Q: The target is a lipocalin/cytosolic fatty-acid binding domain-containing protein from Cucujiformia: MVLIEGKYAHQKSENLDEYFKANGVPYIPRKMMCSTNPTVEISKSGDKWTITTTTMFRTVAYTFKLGEGYEEHMPGTVLKSTTTLEGDKLITVCVAPNGSETVRTYSFSDEGMILTYKHKESQQEAIRHFKRL

The starting binder is an antibody Fv: VH: DVQLQESGPSLVKPSQTLSLTCSVTGDSVDSNIWSWIRKFPGNRLEYMGFVLKKGETKYNPSLKSRISITRDTSKNQYYLDLNSVTTEDTATYYCANLEGDYWGQGTLVTVSA VL: DIVLTQSPATLSVTPGNSVSLSCRASQSVFDELHWYQQKSHESPRLLIKYADERISGIPSRFSGSGSGTDFTLSINSVETEDFGMYFCQQRLQLPITFGGGTKLEIK

The two are predicted to dock like this:
Amino acid sequence: MVLIEGKYAHQKSENLDEYFKANGVPYIPRKMMCSTNPTVEISKSGDKWTITTTTMFRTVAYTFKLGEGYEEHMPGTVLKSTTTLEGDKLITVCVAPNGSETVRTYSFSDEGMILTYKHKESQQEAIRHFKRL
Amino acid sequence: DVQLQESGPSLVKPSQTLSLTCSVTGDSVDSNIWSWIRKFPGNRLEYMGFVLKKGETKYNPSLKSRISITRDTSKNQYYLDLNSVTTEDTATYYCANLEGDYWGQGTLVTVSA
Amino acid sequence: DIVLTQSPATLSVTPGNSVSLSCRASQSVFDELHWYQQKSHESPRLLIKYADERISGIPSRFSGSGSGTDFTLSINSVETEDFGMYFCQQRLQLPITFGGGTKLEIK
């Protein structure tokens, strides 16, 4: 049984710039997002989950119920997102207004969390590695 | 308690290179995105360029052939070189981080024969 | 280049009254707009980031609003220390650009 709730500190990333570029993130927000070392906190209260991402620039939190849509605000767009729990992984599917789709997968272990990003149309992928705090 | 301080000449002759130093304390020069901004007489601000954490630079296209931003991690400083200056480059020059929450005091550079 | 047009160029106000400063972008910058204050002989001071997020330590009488192309900085009950220049800055794309500024002065 892997614990999902907790705080996670960013260790390293792979291919973030190309991923965000493929997603159409404007240059300045893209470079800022790629240069951050976020802290992610995942918590649950009843049937509601909250994922809070803190960087030196901003703190952003989303609260949702599994399987129910919610809005995520990204530079230049607003996404319709749905998060599900499949086994011990959280999977967030995001749909942009133009219909393009991205998927984030949170995979957990005793050591930390791996956040995998995939942009379906371009097949670009990126990874952030986090250590459990 | 990050602090930035510009230093360099206050007078530069036309056609010469304007060279300025920004000394950074309270943060490492390779742990932030550092920039140069200038303010012309008449209160017009111009963003000149910046250097990313990994050393890549981006410059305002209006200055592309004349500007260079470099850094020295051992001295914890970063630099502006502006080549072939004219009187139109007379301005107060600021170092700042890209987020804009840390600024130096600014240094007035006059370009005059 | 994204042009930011600030109006009015000069705003005269009696301390205690409220004012609004306008910044209009030539194209949508979403919420990627910052507001700076610059008093005489001082460096710019970041007041508001991302259109409406007040920086820690900035008095609550300052607030930002808007998105897209039309942005407003509001100062509720202006104090004598608030006089000076105010600039908006877009950070969506290169080159990063500033507005021409609004001078806030005592009436």

Where do they meet?

A: The heavy chain (HC) faces a helical stretch of the target, including Tyr27, Ile28, Lys31 and Met32. The light chain (LC) shares that stretch and reaches Pro26, Phe57 and Gly76 in loops and Arg58 on a strand. Numbering is sequential along each chain, and residues without HC or LC belong to the target. All structures and outcomes here are computed rather than measured.

Q: What does HC Asn32→Gln/Phe50→Val do to the starting design?

A: The pair is computed to be neutral, so it is not kept. In CDR-H1, HC Gln32 trades a faint contact with Met56 for one with Phe57. In CDR-H2, the smaller HC Val50 loses the ring's packing on Ile28. HC Ile33 now meets Lys31, which may compensate.

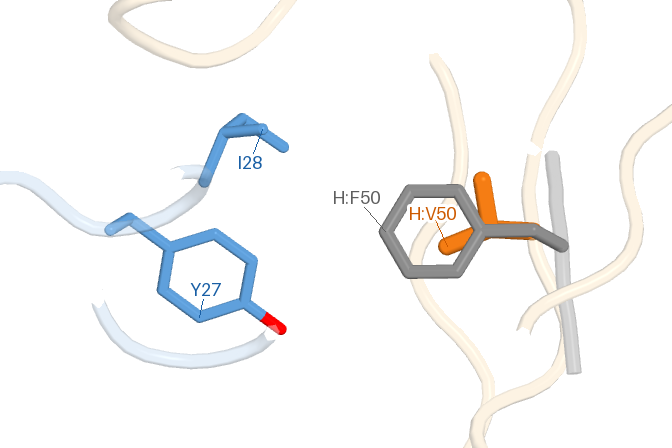
HC Phe50→Val near target Tyr27 and Ile28, with the old side chain gray, the new one orange and target residues blue. Only one of the repeated predictions is pictured each time, with dashes for its possible hydrogen bonds; the text goes by what most predictions agree on, which may be fewer bonds.

Q: And HC Phe50→Tyr alone?

A: That is computed to be unfavorable. HC Phe50 rests on Ile28, but the tyrosine variant cannot be placed on the target with confidence. The added hydroxyl may fit poorly beside that nonpolar residue, though there are no reliable contacts to confirm it.

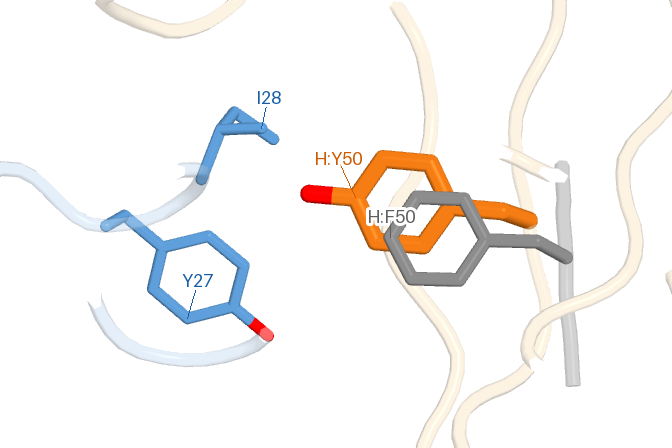
HC Phe50→Tyr with target Tyr27 and Ile28.

Q: What about LC Glu32→Tyr, in CDR-L1?

A: This mutation is computed to be favorable and gives the best design so far. The glutamate lies against Pro29, while the tyrosine covers both Pro29 and Pro75. Proline rings stack well on aromatic faces, which probably suits this spot better than a charge. Elsewhere, HC Glu56 gains a hydrogen bond to Tyr27 and LC Phe30 reaches Thr77, while HC Phe50 leaves Ile28 and HC Lys53 loses its bond to the Ser35 backbone.

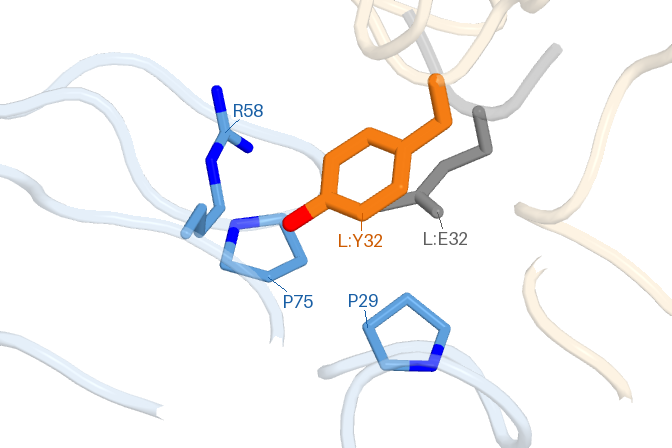
LC Glu32→Tyr with target Pro29, Arg58 and Pro75.

Q: On that background, how does LC Gln93→Tyr fare?

A: It is computed to be strongly favorable, and it is carried forward. In CDR-L3, the glutamine only grazes Ile28, whereas the tyrosine settles on Pro26, plausibly another aromatic ring well matched to a proline. HC Phe50 regains Ile28, HC Glu56 packs against Tyr27 and LC Phe30 extends to Val78, although LC Tyr32 gives up Pro29.

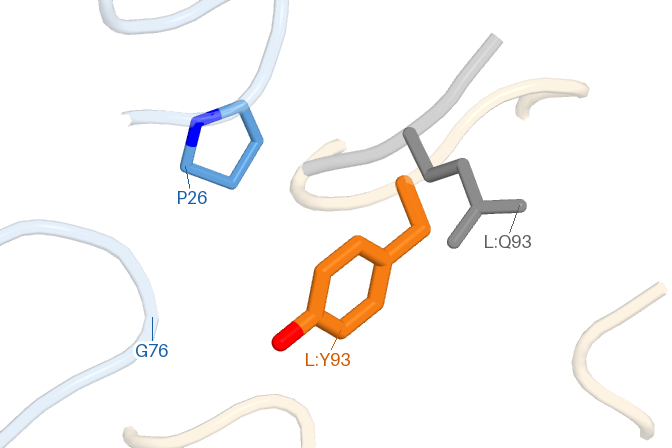
LC Gln93→Tyr with target Pro26 and Gly76.

Q: With both tyrosines in place, what does HC Leu98→Met do?

A: The computed effect is neutral, and leucine stays. In the best design so far, this CDR-H3 residue just brushes Ile28 and Met32. Methionine packs on Ile28 and LC Leu92 picks up Pro29, but HC Phe50 loses Ile28, so the changes may cancel.

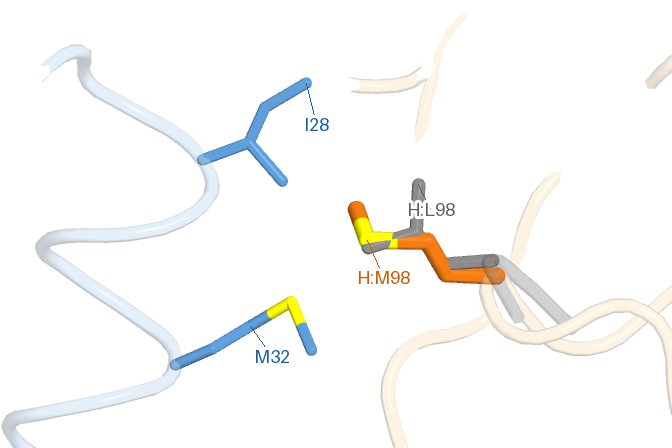
HC Leu98→Met with target Ile28 and Met32.

Q: How does LC Tyr32→His compare?

A: The two are computed to be about equal, so tyrosine remains. Histidine keeps the packing on Pro75, suggesting that a flat ring matters more here than tyrosine's hydroxyl.

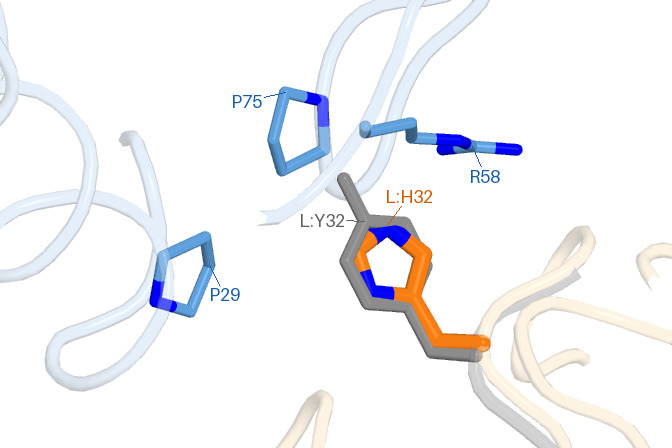
LC Tyr32→His with target Pro29, Arg58 and Pro75.

Q: And LC Leu92→Phe, in CDR-L3?

A: This variant is computed to be unfavorable. Leucine sits against Pro26 and Pro75, and phenylalanine adds Pro29 and Gly76. However, LC Phe30 comes off Thr77 and Val78, and HC Phe50 off Ile28. The larger ring seems to gain its contacts at the expense of others.

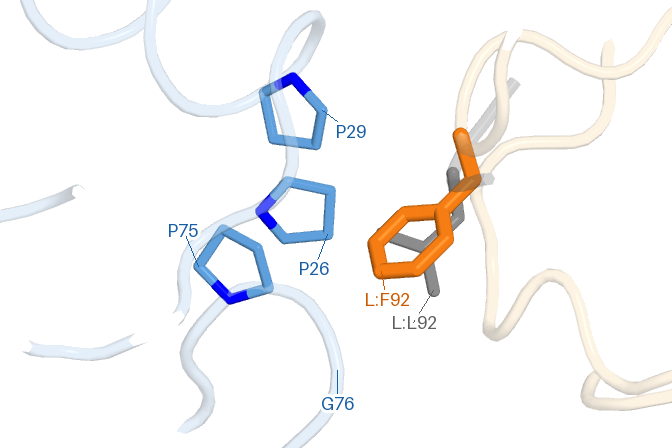
LC Leu92→Phe with target Pro26, Pro29, Pro75 and Gly76.

Q: What happens with LC Ile96→Leu?

A: The swap is computed to be unfavorable. In CDR-L3, isoleucine packs against Ile28, which leucine hardly reaches. LC Tyr32 recovers Pro29, apparently without making up the loss. The two side chains are the same size, so the position of the branch probably decides the fit.

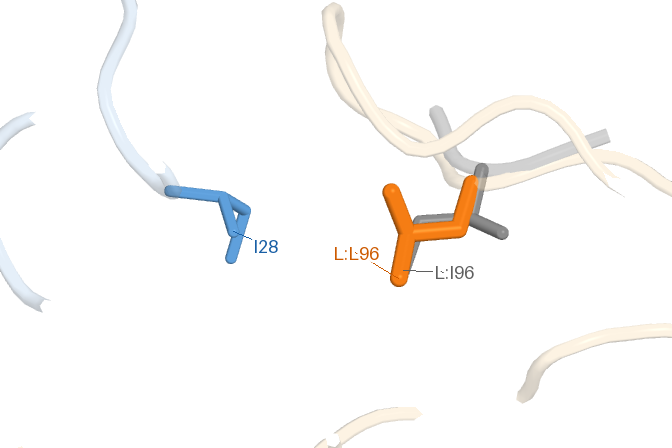
LC Ile96→Leu with target Ile28.

Q: What about LC Tyr32→Lys/Tyr50→His?

A: Together they are computed to be strongly unfavorable. LC Lys32 no longer holds Pro75, and LC His50, in CDR-L2, loses the tyrosine's packing on Arg58. The salt bridges from LC Asp31 and LC Glu53 to Arg58 also go, as does the hydrogen bond from LC Lys49 to the Phe57 backbone. A positive charge near Arg58 could contribute, but the two mutations' effects cannot be separated.

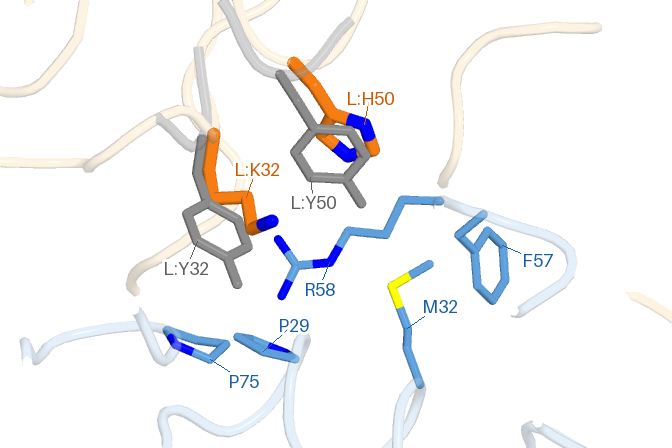
LC Tyr32→Lys/Tyr50→His with target Pro29, Met32, Phe57, Arg58 and Pro75.

Q: How does the framework mutation LC Lys49→Tyr turn out?

A: It is computed to be unfavorable. Tyrosine preserves the hydrogen bond to the Phe57 backbone and adds packing on that residue, but LC Glu53 loses its salt bridge to Arg58. That charge pair may be worth more than the added nonpolar contact.

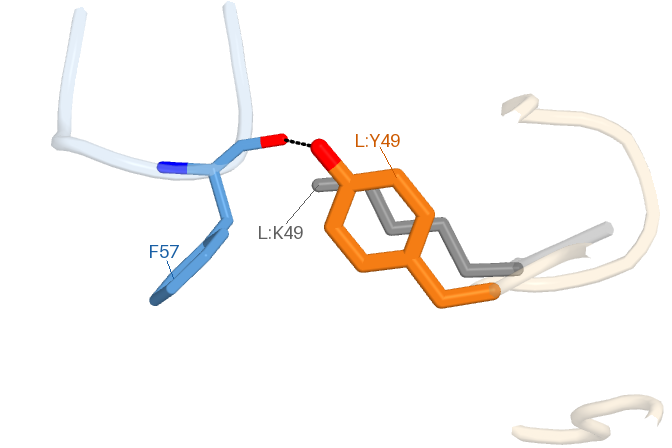
LC Lys49→Tyr with target Phe57.

Q: And LC Arg91→Tyr, in CDR-L3?

A: Here the computed effect is unfavorable. Arginine only skims Ile28 and Pro29, while tyrosine packs on Ile28 and Met32, and LC Tyr32 regains Pro29. These contacts do not explain the result.

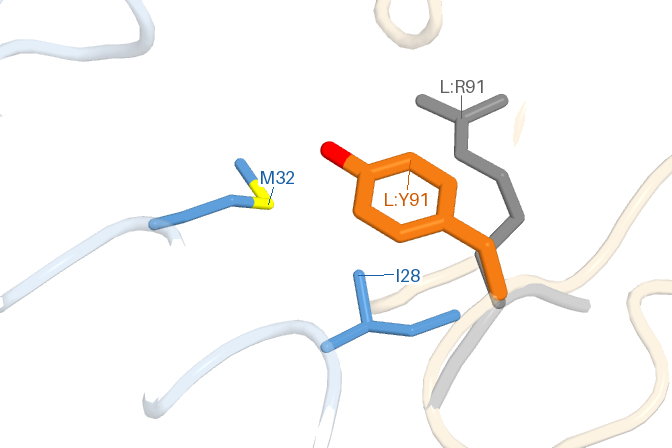
LC Arg91→Tyr with target Ile28 and Met32.

Q: What does LC Tyr50→Asp/Tyr93→Leu do?

A: The combination is computed to be strongly unfavorable. Despite its opposite charge, LC Asp50 scarcely meets Arg58, where the tyrosine lies against it. LC Leu93 leaves Pro26 and only grazes Tyr27 and Ile28. The binder shifts, gaining hydrogen bonds to the Ser35 and Gly76 backbones, but HC Phe50 and HC Glu56 lose Tyr27. Either missing ring, or both, could be responsible.

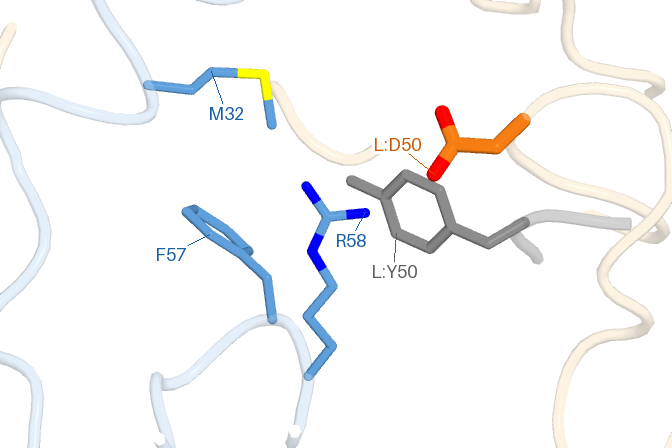
LC Tyr50→Asp with target Met32, Phe57 and Arg58.

Q: What about HC Leu52→Tyr, in CDR-H2?

A: This change is computed to be unfavorable. Leucine packs against both Tyr27 and Lys31. Tyrosine stays on Lys31 and hydrogen bonds to its backbone, but gives up Tyr27. The compact nonpolar side chain may simply fit this part of the helix better.

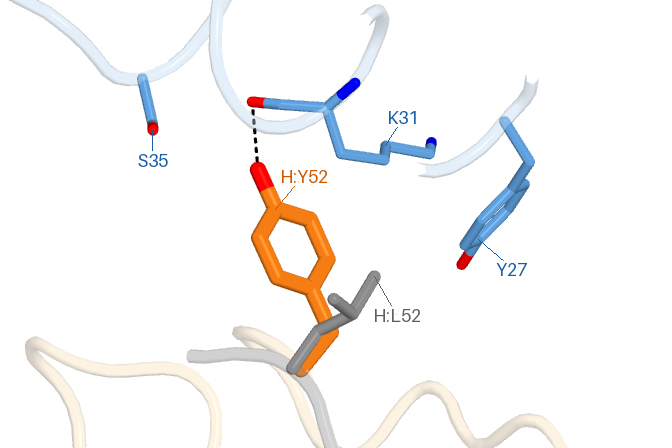
HC Leu52→Tyr with target Tyr27, Lys31 and Ser35.

Q: How does LC Tyr32→Val fare?

A: Valine is computed to be unfavorable. It loses Pro75 and makes no lasting contact with the target, so being nonpolar seems insufficient without the reach of a ring.

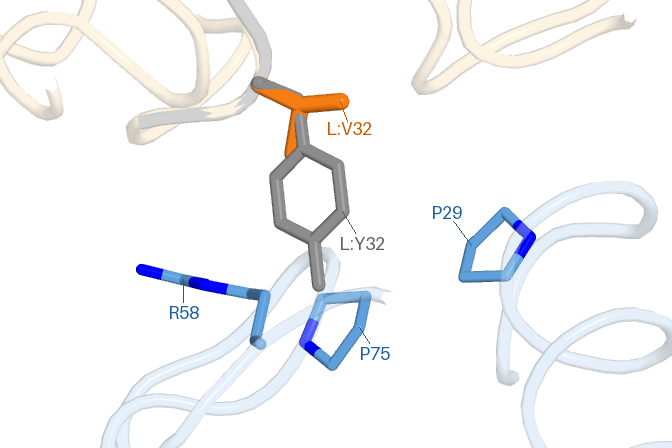
LC Tyr32→Val with target Pro29, Arg58 and Pro75.

Q: And LC Tyr32→Asn?

A: That variant is also computed to be unfavorable. Asparagine fails to hold Pro75, and HC Phe50 slips off Ile28. Of the residues tried here, only tyrosine and histidine pack on Pro75, which points to a preference for an aromatic face.

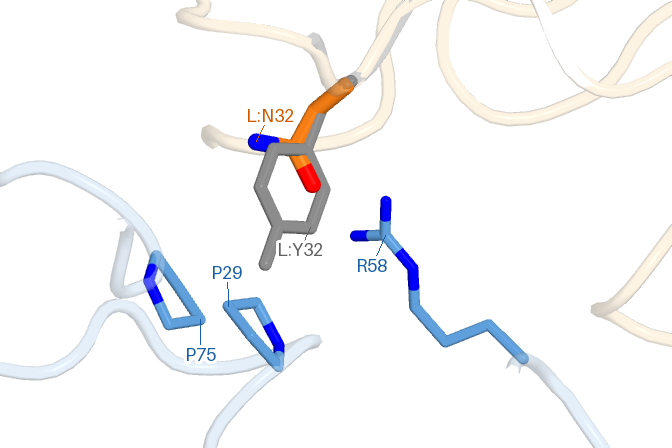
LC Tyr32→Asn with target Pro29, Arg58 and Pro75.

Q: What comes of HC Glu99→Met/LC Leu94→Ala?

A: The pair is computed to be favorable and becomes the best design so far. In CDR-H3, methionine keeps the glutamate's packing on Phe57 without placing a charge against that ring. In CDR-L3, alanine lets go of Tyr27 but retains Ile28, and nearby LC Leu92 gains Pro29. Better chemistry at Phe57 or less crowding in CDR-L3 could explain it, as neither mutation is tried alone.

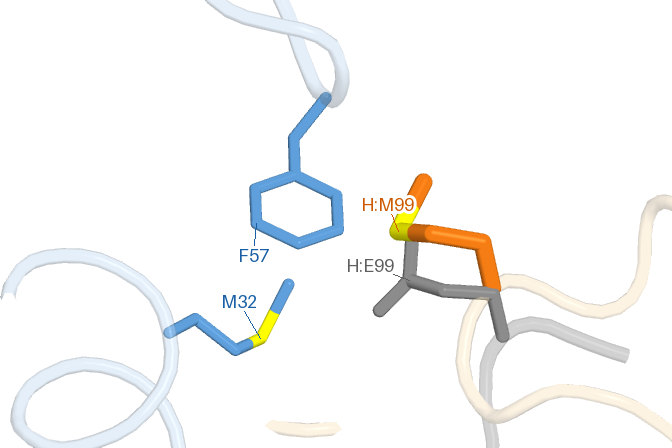
HC Glu99→Met with target Met32 and Phe57.

Q: Which design is best overall?

A: The one carrying HC Glu99→Met and LC Glu32→Tyr/Gln93→Tyr/Leu94→Ala. It is computed to be strongly favorable relative to the start, with a confidently predicted interface. Its sequence is: VH: DVQLQESGPSLVKPSQTLSLTCSVTGDSVDSNIWSWIRKFPGNRLEYMGFVLKKGETKYNPSLKSRISITRDTSKNQYYLDLNSVTTEDTATYYCANLMGDYWGQGTLVTVSA VL: DIVLTQSPATLSVTPGNSVSLSCRASQSVFDYLHWYQQKSHESPRLLIKYADERISGIPSRFSGSGSGTDFTLSINSVETEDFGMYFCQQRLYAPITFGGGTKLEIK

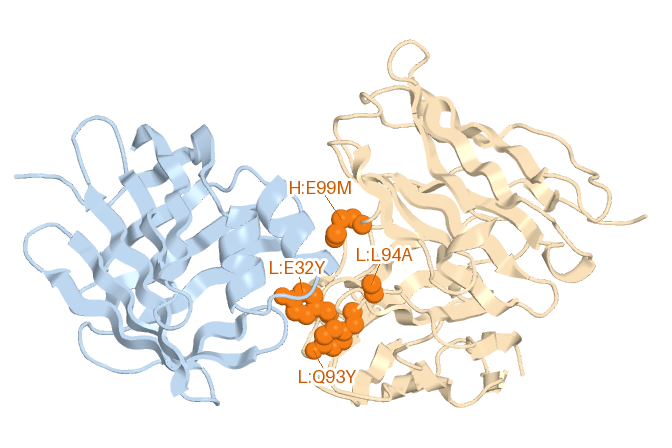
The whole final complex, with the target pale blue, the binder pale orange and side chains that differ from the start as orange spheres.

Q: What does this target want from a binder?

A: The predictions favor aromatic rings against its prolines: tyrosine or histidine at LC 32 for Pro75, and tyrosine at LC 93 for Pro26. They also favor keeping the group around Arg58, with LC Tyr50 lying against it, LC Asp31 and LC Glu53 forming salt bridges, and LC Lys49 bonding to the adjacent Phe57 backbone.

Along the helical stretch, the preferred design has HC Phe50 and LC Ile96 on Ile28, HC Leu52 on Lys31, and HC Glu56 making polar contacts with Tyr27 and Lys31. HC Met99 on Phe57 and the small LC Ala94 are supported only as a pair.

The predictions argue against short, ringless side chains at LC 32, leucine at LC 96, phenylalanine at LC 92, and tyrosine at HC 50, HC 52, LC 49 or LC 91. Several of these add contacts and still fare worse, so a new contact needs weighing against those it displaces.